The target is a blue (type 1) copper domain-containing protein from Pseudomonadota.

Target sequence: MNTTLNTTLLIAGLLALPLAQAHSPSAHASHSNHHARAAAEQKDWGIAGDPKKAQRTIEIRMTDDMRFAPKEIQVKLGETVRLVAVNAGKVLHEIVIGTPQELKAHAEMMKKHPGMEHDEPYMAHVDPGKKGDIVWTFNRAGTFEFACLIPGHFEAGMIGRITVK

Starting minibinder: GEEERKREVEEVLDAIAEFFKESPMIQYIIRLQRRALLKEPYSSLSDFFNSPLFKSLMKQITAAVKSIDPDLEVDVEARGGELSIRVRRRQ

Computed backbone of the complex, before any changes:
Amino acid sequence: MNTTLNTTLLIAGLLALPLAQAHSPSAHASHSNHHARAAAEQKDWGIAGDPKKAQRTIEIRMTDDMRFAPKEIQVKLGETVRLVAVNAGKVLHEIVIGTPQELKAHAEMMKKHPGMEHDEPYMAHVDPGKKGDIVWTFNRAGTFEFACLIPGHFEAGMIGRITVK
Amino acid sequence: GEEERKREVEEVLDAIAEFFKESPMIQYIIRLQRRALLKEPYSSLSDFFNSPLFKSLMKQITAAVKSIDPDLEVDVEARGGELSIRVRRRQ
Repeated sequence: MNTTLNTTLLIAGLLALPLAQAHSPSAHASHSNHHARAAAEQKDWGIAGDPKKAQRTIEIRMTDDMRFAPKEIQVKLGETVRLVAVNAGKVLHEIVIGTPQELKAHAEMMKKHPGMEHDEPYMAHVDPGKKGDIVWTFNRAGTFEFACLIPGHFEAGMIGRITVK
Repeated sequence: GEEERKREVEEVLDAIAEFFKESPMIQYIIRLQRRALLKEPYSSLSDFFNSPLFKSLMKQITAAVKSIDPDLEVDVEARGGELSIRVRRRQ
């Protein structure tokens, strides 16, 4: 079947176009997430952890090629872990823990409502060059994910895997 | 100079945004990365088009287009300071 939707954009380095722009600042400060101590809610992928009980720290690097390193981590059932997300890039990134189904549903919502923002104990927004923490108790066995749900990043495959056993 | 280079990059980003004006998602992708793209030093538009940040932007836009409609393909070519973006239906 021949397509009828071929669209081409040519942009040359010309000086003739006037510059007009109105831009909203969209920087998010990175910070530790501490609110889970007041009323922790059990999730299918675990529960907010007590920072004093975290005996292991896992560093996860985020880069502008839309990747996490490491891409896969293993956690023992019941373990409390401090995840330190390091933004080694020049754009905003985030890390959100969940089931594959919850993360996919959230990503679909972001397509329709870009710029929506909320703060949960299982997520961190991390400005370029900064770090963010998640302290999580993996008291549910299974395979879970962590992802950047920023539009474009998730679709480009910015997803990692967590195995809890 | 640097101000002229920034103006050229802004014009490119605005043209890309206009090209994808029907997609609020792609508009947001471009808006989110605009500050970082404008802060990087480029000696020419050719350097800009070959830069990791610009390539990442086009990767994100390509992925966004395919998530909206898997039958669409995005072809990006950069040559001699010129950029070509083509969206076509896969055959």

All structures and changes in binding described here come from computation, not experiment.

## Design 1

The mutations are E4F+R7L+R34N+Q60Y. Of the four binder residues, only Gln60 holds steady contacts: it packs against target Met66, Gly152 and His153 and hydrogen-bonds to His153. Computed binding goes down sharply, and no reliable complex emerges. Tyrosine may be too bulky for this site, though the other mutations could contribute.

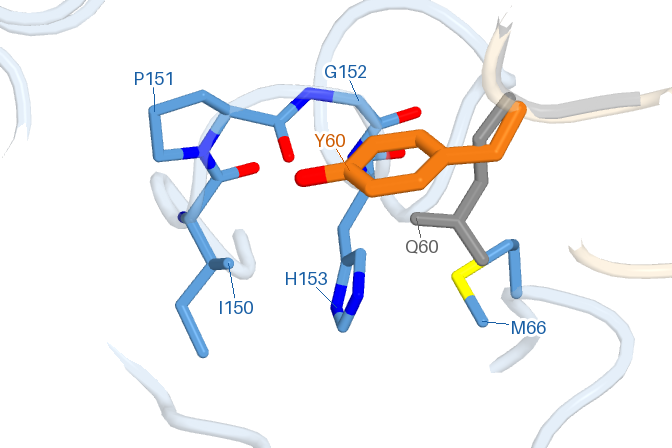
Q60Y overlaid on the earlier pose near target Met66, Gly152 and His153, with the old side chain gray, the new one orange and the target blue. The close-ups each come from a single predicted structure, whose polar contacts are dashed; a bond that most other predictions lack is treated as absent in the text.

## Design 2

In E11A+Y28F+R86T, binder Tyr28 starts against target Pro114, Gly115 and Pro151, Arg86 lies against target Thr8, and Glu11 has no steady partner. The combination is predicted to be neutral, so the starting design remains the running best. In a shifted pose, Phe28 keeps both prolines and Thr86 hydrogen-bonds to Thr8. The ring at 28 probably matters more than its hydroxyl.

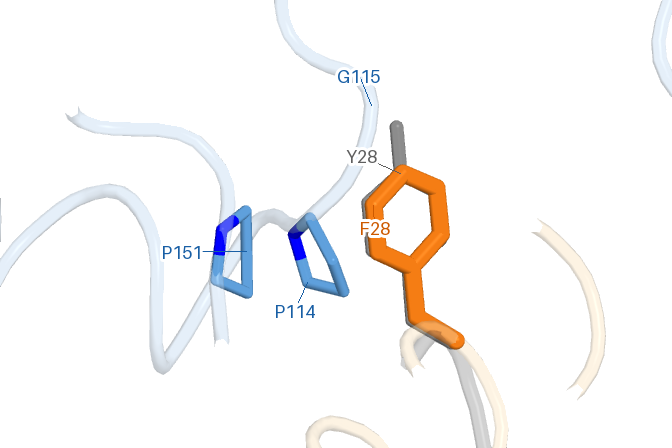
Y28F beside target Pro114, Gly115 and Pro151.

## Design 3

Next comes F19V+P24D+I68L+R86T. Binder Phe19, in helix 1, covers target Thr7 and Leu9, while Pro24 grazes target Pro114, Arg86 meets target Thr8 and Ile68 makes no lasting contact. This is a better predicted binder, and all four mutations enter the running best. Val19 keeps only Thr7, Thr86 has no steady partner, and Asp24 and Leu68 merely brush target Pro114 and Lys111. These contacts do not explain the gain.

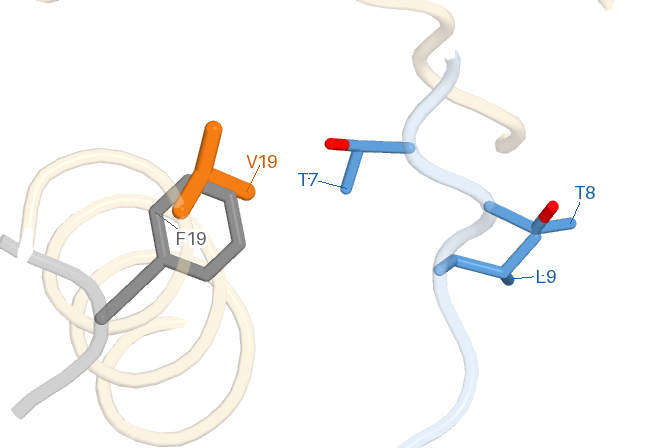
F19V beside target Thr7, Thr8 and Leu9.

## Design 4

R7K+A15M+M25L+K59Y alters two well-connected binder residues. Met25, in helix 2, packs against target Lys111, Pro151 and Glu155. Lys59, in helix 4, meets target Ala156 and hydrogen-bonds to the Asp65 backbone, close to the like-charged Arg67. Ala15 skims target Ile11, and Arg7 has no regular partner.

The calculation disfavors the design. The pose shifts, Leu25 misses Glu155, Tyr59 bonds to the Ala156 backbone instead, and binder Gln60 loses its packing on target His153. These losses may outweigh any relief of charge repulsion.

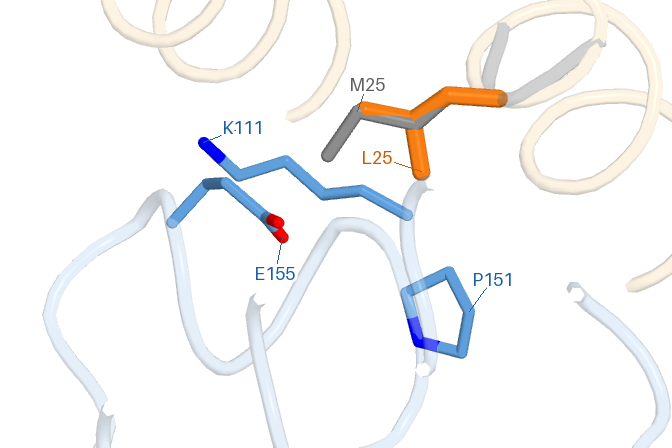
M25L near target Lys111, Pro151 and Glu155, with the old binder overlaid on the new pose.

## Design 5

With E11A+V19M+G81D, the binder replaces Glu11, which grazes target Leu14, Val19, which rests on target Thr7, and the unengaged Gly81. Computed binding is essentially unchanged, and the running best stands. Met19 reaches target Leu9 as well as Thr7, and Asp81 forms a backbone hydrogen bond with target Gly13. The shifted pose also brings binder Val12 and Leu83 onto target Ile11, and Ile85 onto Leu9. More contact along the target's N-terminal stretch need not improve the prediction.

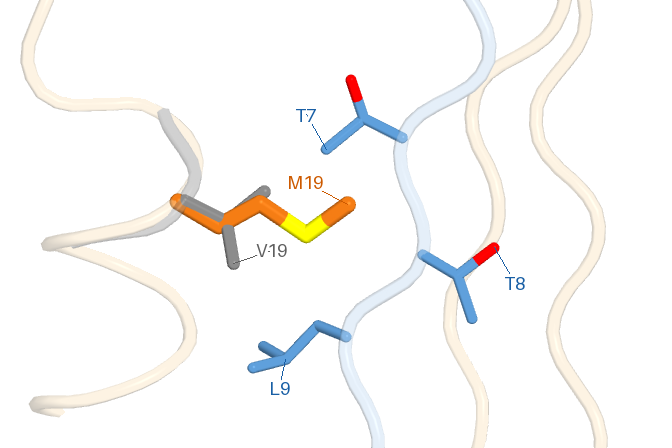
V19M near target Thr7, Thr8 and Leu9, with the old binder overlaid on the new pose.

## Design 6

E11A+M25V+S43A takes binder Met25 from its site against target Lys111, Pro151 and Glu155. Glu11 only brushes target Leu14, and Ser43 has no steady contact. The result is a far poorer predicted binder with no dependable pose. Since E11A has appeared in two neutral designs, suspicion falls on M25V: in this background, the shorter valine may leave the site underfilled.

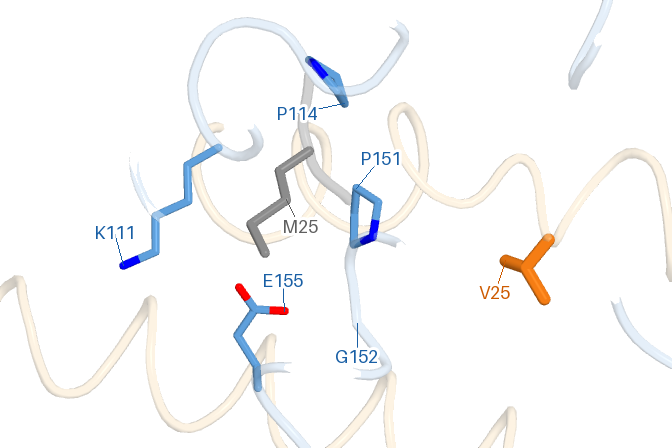
M25V overlaid on the earlier pose near target Lys111, Pro151 and Glu155.

## Design 7

The mutations are Q33R+E40D+R88F. Binder Gln33 packs against target Val91, loop residue Glu40 forms a salt bridge with target Lys90, and Arg88 is unengaged. The set is predicted to be strongly deleterious. The binder adopts a different pose, with Arg33 grazing target Leu19 and His23 and Asp40 lacking a partner. A positive charge near Lys90, together with a shorter acid, may spoil the original fit.

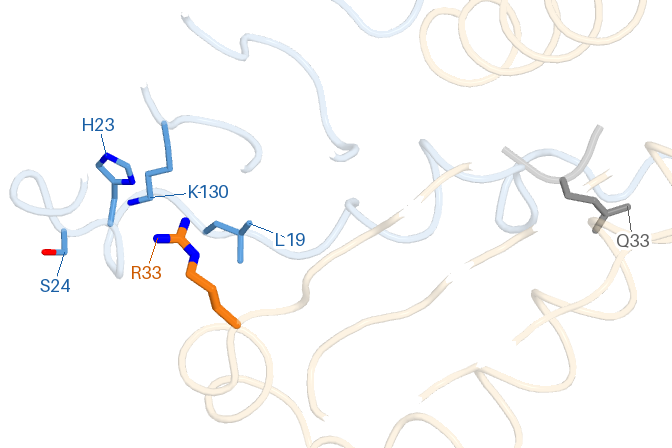
Q33R with target Leu19, His23, Ser24 and Lys130, and the old binder overlaid on the new pose.

## Design 8

In I29V+A63K+I85K, binder Ile29 starts against target Pro151 and Gly152, Ala63 against target Glu155 and Ala156, and Ile85 lightly against target Asn6 and Thr7. Computed binding falls steeply, leaving no trustworthy pose. Valine removes packing surface, lysine may not fit where alanine did, and a charge at 85 could disturb the binder's strand. The three effects cannot be separated.

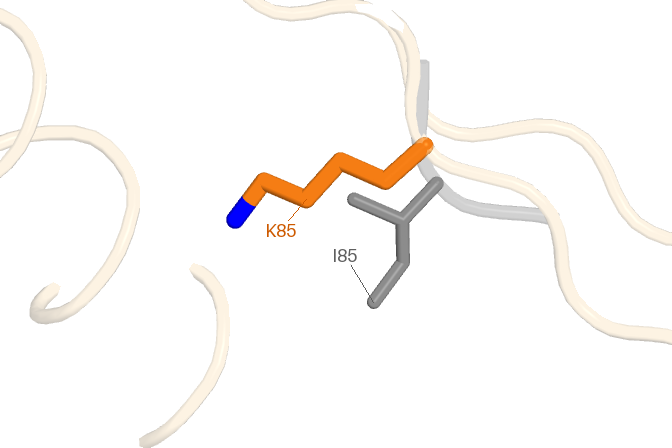
I85K overlaid on the earlier pose, with no target residue close enough to be drawn.

## Design 9

Q33V+E40D+L68I+Q91R revisits binder Gln33 and Glu40, the partners of target Val91 and Lys90. Leu68 and Gln91 only skim target Lys111 and Asn2. The calculation strongly disfavors this design and finds no convincing complex. Ile68 simply restores the starting residue, so the changes at 33 and 40 are likelier causes, as in design 7.

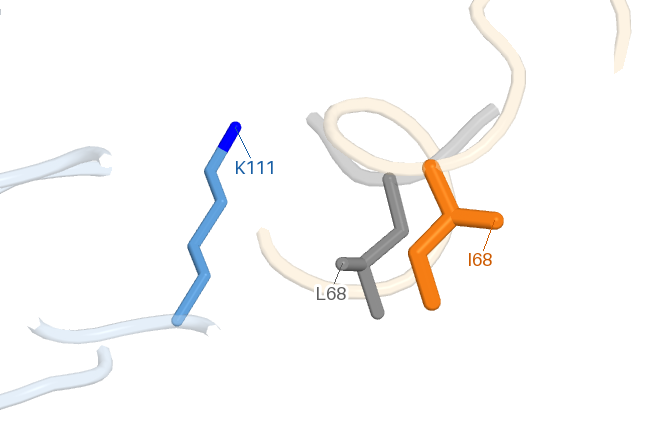
L68I overlaid on the earlier pose near target Lys111.

## Design 10

E11N+A64N+L68A+R88K changes lightly engaged binder positions. Glu11, Ala64 and Leu68 brush target Leu14, Glu155 and Lys111, respectively, and Arg88 has no steady partner. Predicted binding is much poorer, with no reliable pose. Such faint contacts offer little explanation, although a polar residue at 64 and a smaller one at 68 might unsettle helix 4.

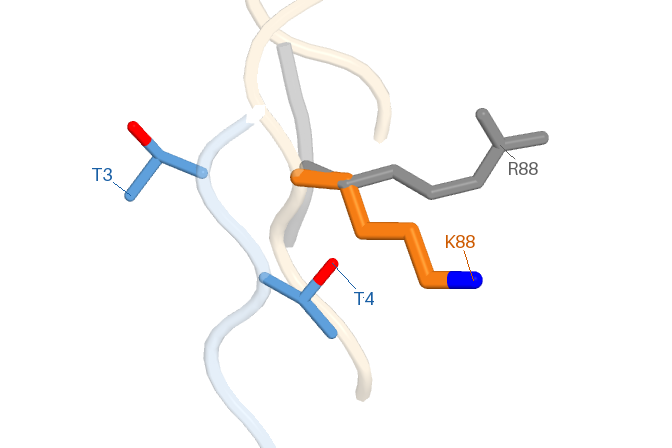
R88K overlaid on the earlier pose near target Thr3 and Thr4.

## Design 11

The mutations are V19M+M25V+A64M. Binder Val19 rests on target Thr7, Met25 spans target Lys111, Pro151 and Glu155, and Ala64 just reaches Glu155. Computed binding goes up, and this becomes the running best.

In a shifted pose, Val25 keeps Lys111 and Pro151, while Met64 packs against all three of Met25's former partners. The long, flexible side chain now comes from helix 4 and may fill the space valine leaves, which would account for the contrast with design 6. Met19 regains target Leu9, joined there by binder Ala15 and Ile85, and Val12 meets target Ile11. Similar gains accompanied a neutral result in design 5, which points toward the 25/64 pair without isolating it.

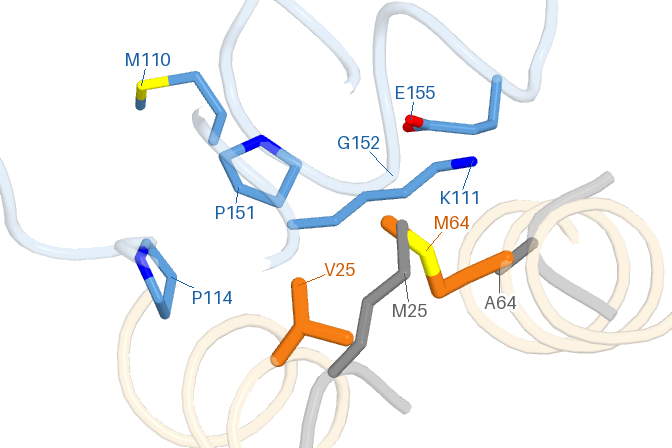
M25V+A64M near target Lys111, Pro151 and Glu155.

## Design 12

M19L+Q33N+R34K+M64A replaces both new methionines: binder Met19 on target Thr7 and Leu9, and Met64 on target Lys111, Pro151 and Glu155. Gln33 by now hydrogen-bonds to target His153, and Arg34 grazes target Gln21. The design is a poorer predicted binder.

The pose shifts and Leu19 moves to target Ile11. Asn33 loses the His153 bond, and Ala64 hardly reaches Glu155. Pairing Val25 with Ala64 plausibly reopens the gap suspected in design 6, though other contacts are lost too.

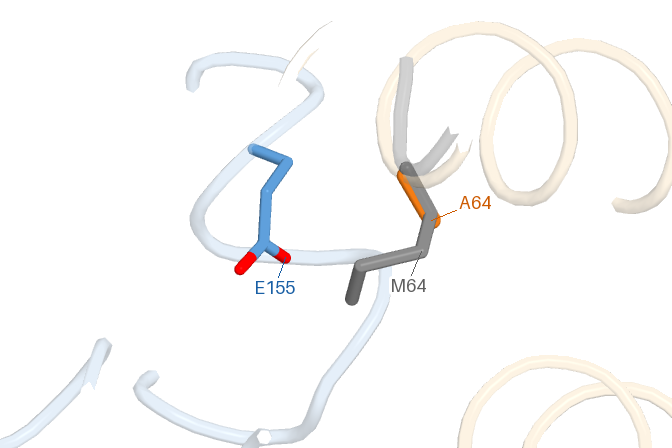
M64A near target Glu155, with the old binder overlaid on the new pose.

## Design 13

In V12A+V25A+L53R+S84N, binder Val12 starts against target Ile11, Val25 against target Lys111 and Pro151, and Leu53 against target Asp64 and Lys90. Ser84 skims target Thr8, Leu9 and Leu10. The predicted effect is severely deleterious, and no credible pose remains. The alanines remove nonpolar surface, while arginine at 53 could repel Lys90 despite the nearby Asp64. Any of these might be responsible.

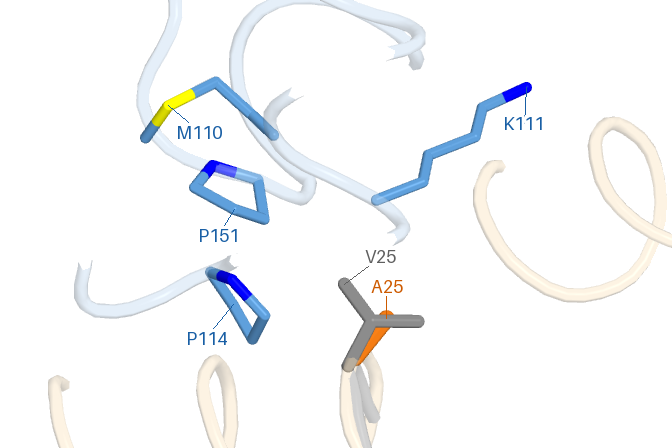
V25A overlaid on the earlier pose near target Lys111 and Pro151.

## Design 14

D14S+M19Q+E40Q+Q91V changes binder Met19, on target Thr7 and Leu9, and Glu40, salt-bridged to target Lys90. Asp14 and Gln91 lightly touch target Leu17 and Thr4. Computed binding holds about level, and the running best is kept.

Gln19 packs against Thr7 and hydrogen-bonds to its backbone, while binder Leu83 and Ile85 lose their backbone bonds to target Ile11 and Leu9. Gln40 still lies against Lys90 without a salt bridge. Given the designs carrying Asp40, length may matter more than charge here.

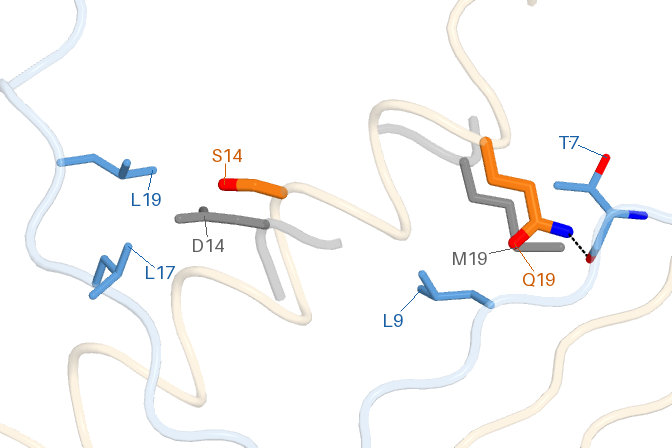
M19Q+D14S near target Thr7, Leu9, Leu17 and Leu19.

## Design 15

The mutations are E11Q+E82D+L83I+R89I. Binder Glu11 now packs along target Leu14, Leu15 and Ala16 and hydrogen-bonds to the Ala16 backbone. In strand 2, Glu82 meets target Ala12, Leu83 pairs with the backbone of target Ile11, and Arg89 brushes target residues 3 to 5. The calculation has no clear preference, so the running best stays.

The pose shifts: Gln11 disengages, Asp82 and Ile83 meet target Thr4, and Ile89 grazes target residues 10 to 12. The target's N-terminal stretch apparently can lie along this strand in more than one way.

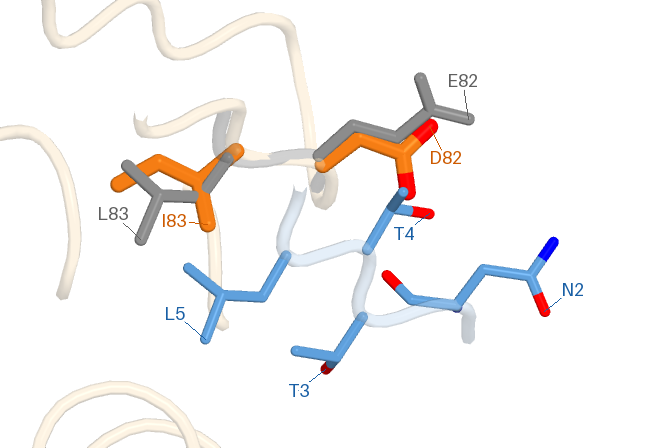
L83I+E82D near target Asn2, Thr3, Thr4 and Leu5, with the old binder overlaid on the new pose.

## What the target wants

The best overall is design 11, which differs from the start by F19M+P24D+M25V+A64M+I68L+R86T. It is a far better predicted binder, and its interface is modelled with confidence.

Final sequence: GEEERKREVEEVLDAIAEMFKESDVIQYIIRLQRRALLKEPYSSLSDFFNSPLFKSLMKQITAMVKSLDPDLEVDVEARGGELSITVRRRQ

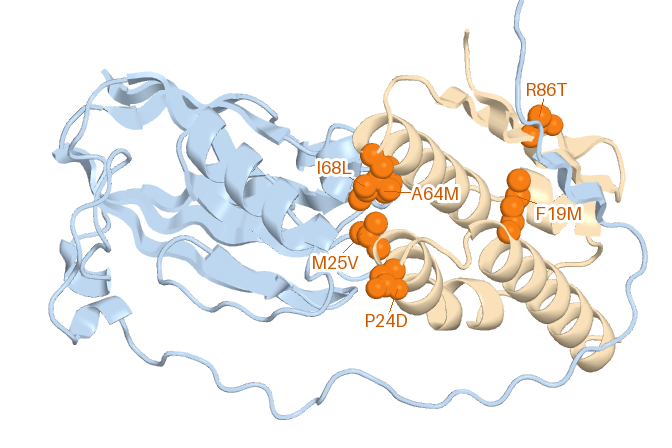
The final complex, with the target pale blue, the binder pale orange and side chains that differ from the start as orange spheres.

The predictions favor nonpolar packing from binder helices 2 and 4 around target Lys111, Pro114 and Pro151. They favor methionine at either 25 or 64, best as Val25 with Met64, and an aromatic ring at 28. The best design also retains Ile29, Leu53 and a small Ala63. Its polar anchors are Gln33 and Gln60 on target His153, Ser56 and Lys59 on the backbone of target Asp64 and Asp65, and Ser67 on target Lys111. Position 40 accepts glutamate or glutamine against target Lys90.

Helix 1 and strand 2 hold the target's N-terminal stretch and appear more forgiving, with phenylalanine, valine, methionine and glutamine all tolerated at 19. The calculations argue against shrinking both 25 and 64, replacing Gln33, shortening Glu40, or placing long or bulky side chains at 60 and 63 or arginine at 53. Each of these cautions is an inference from mutations made in combination.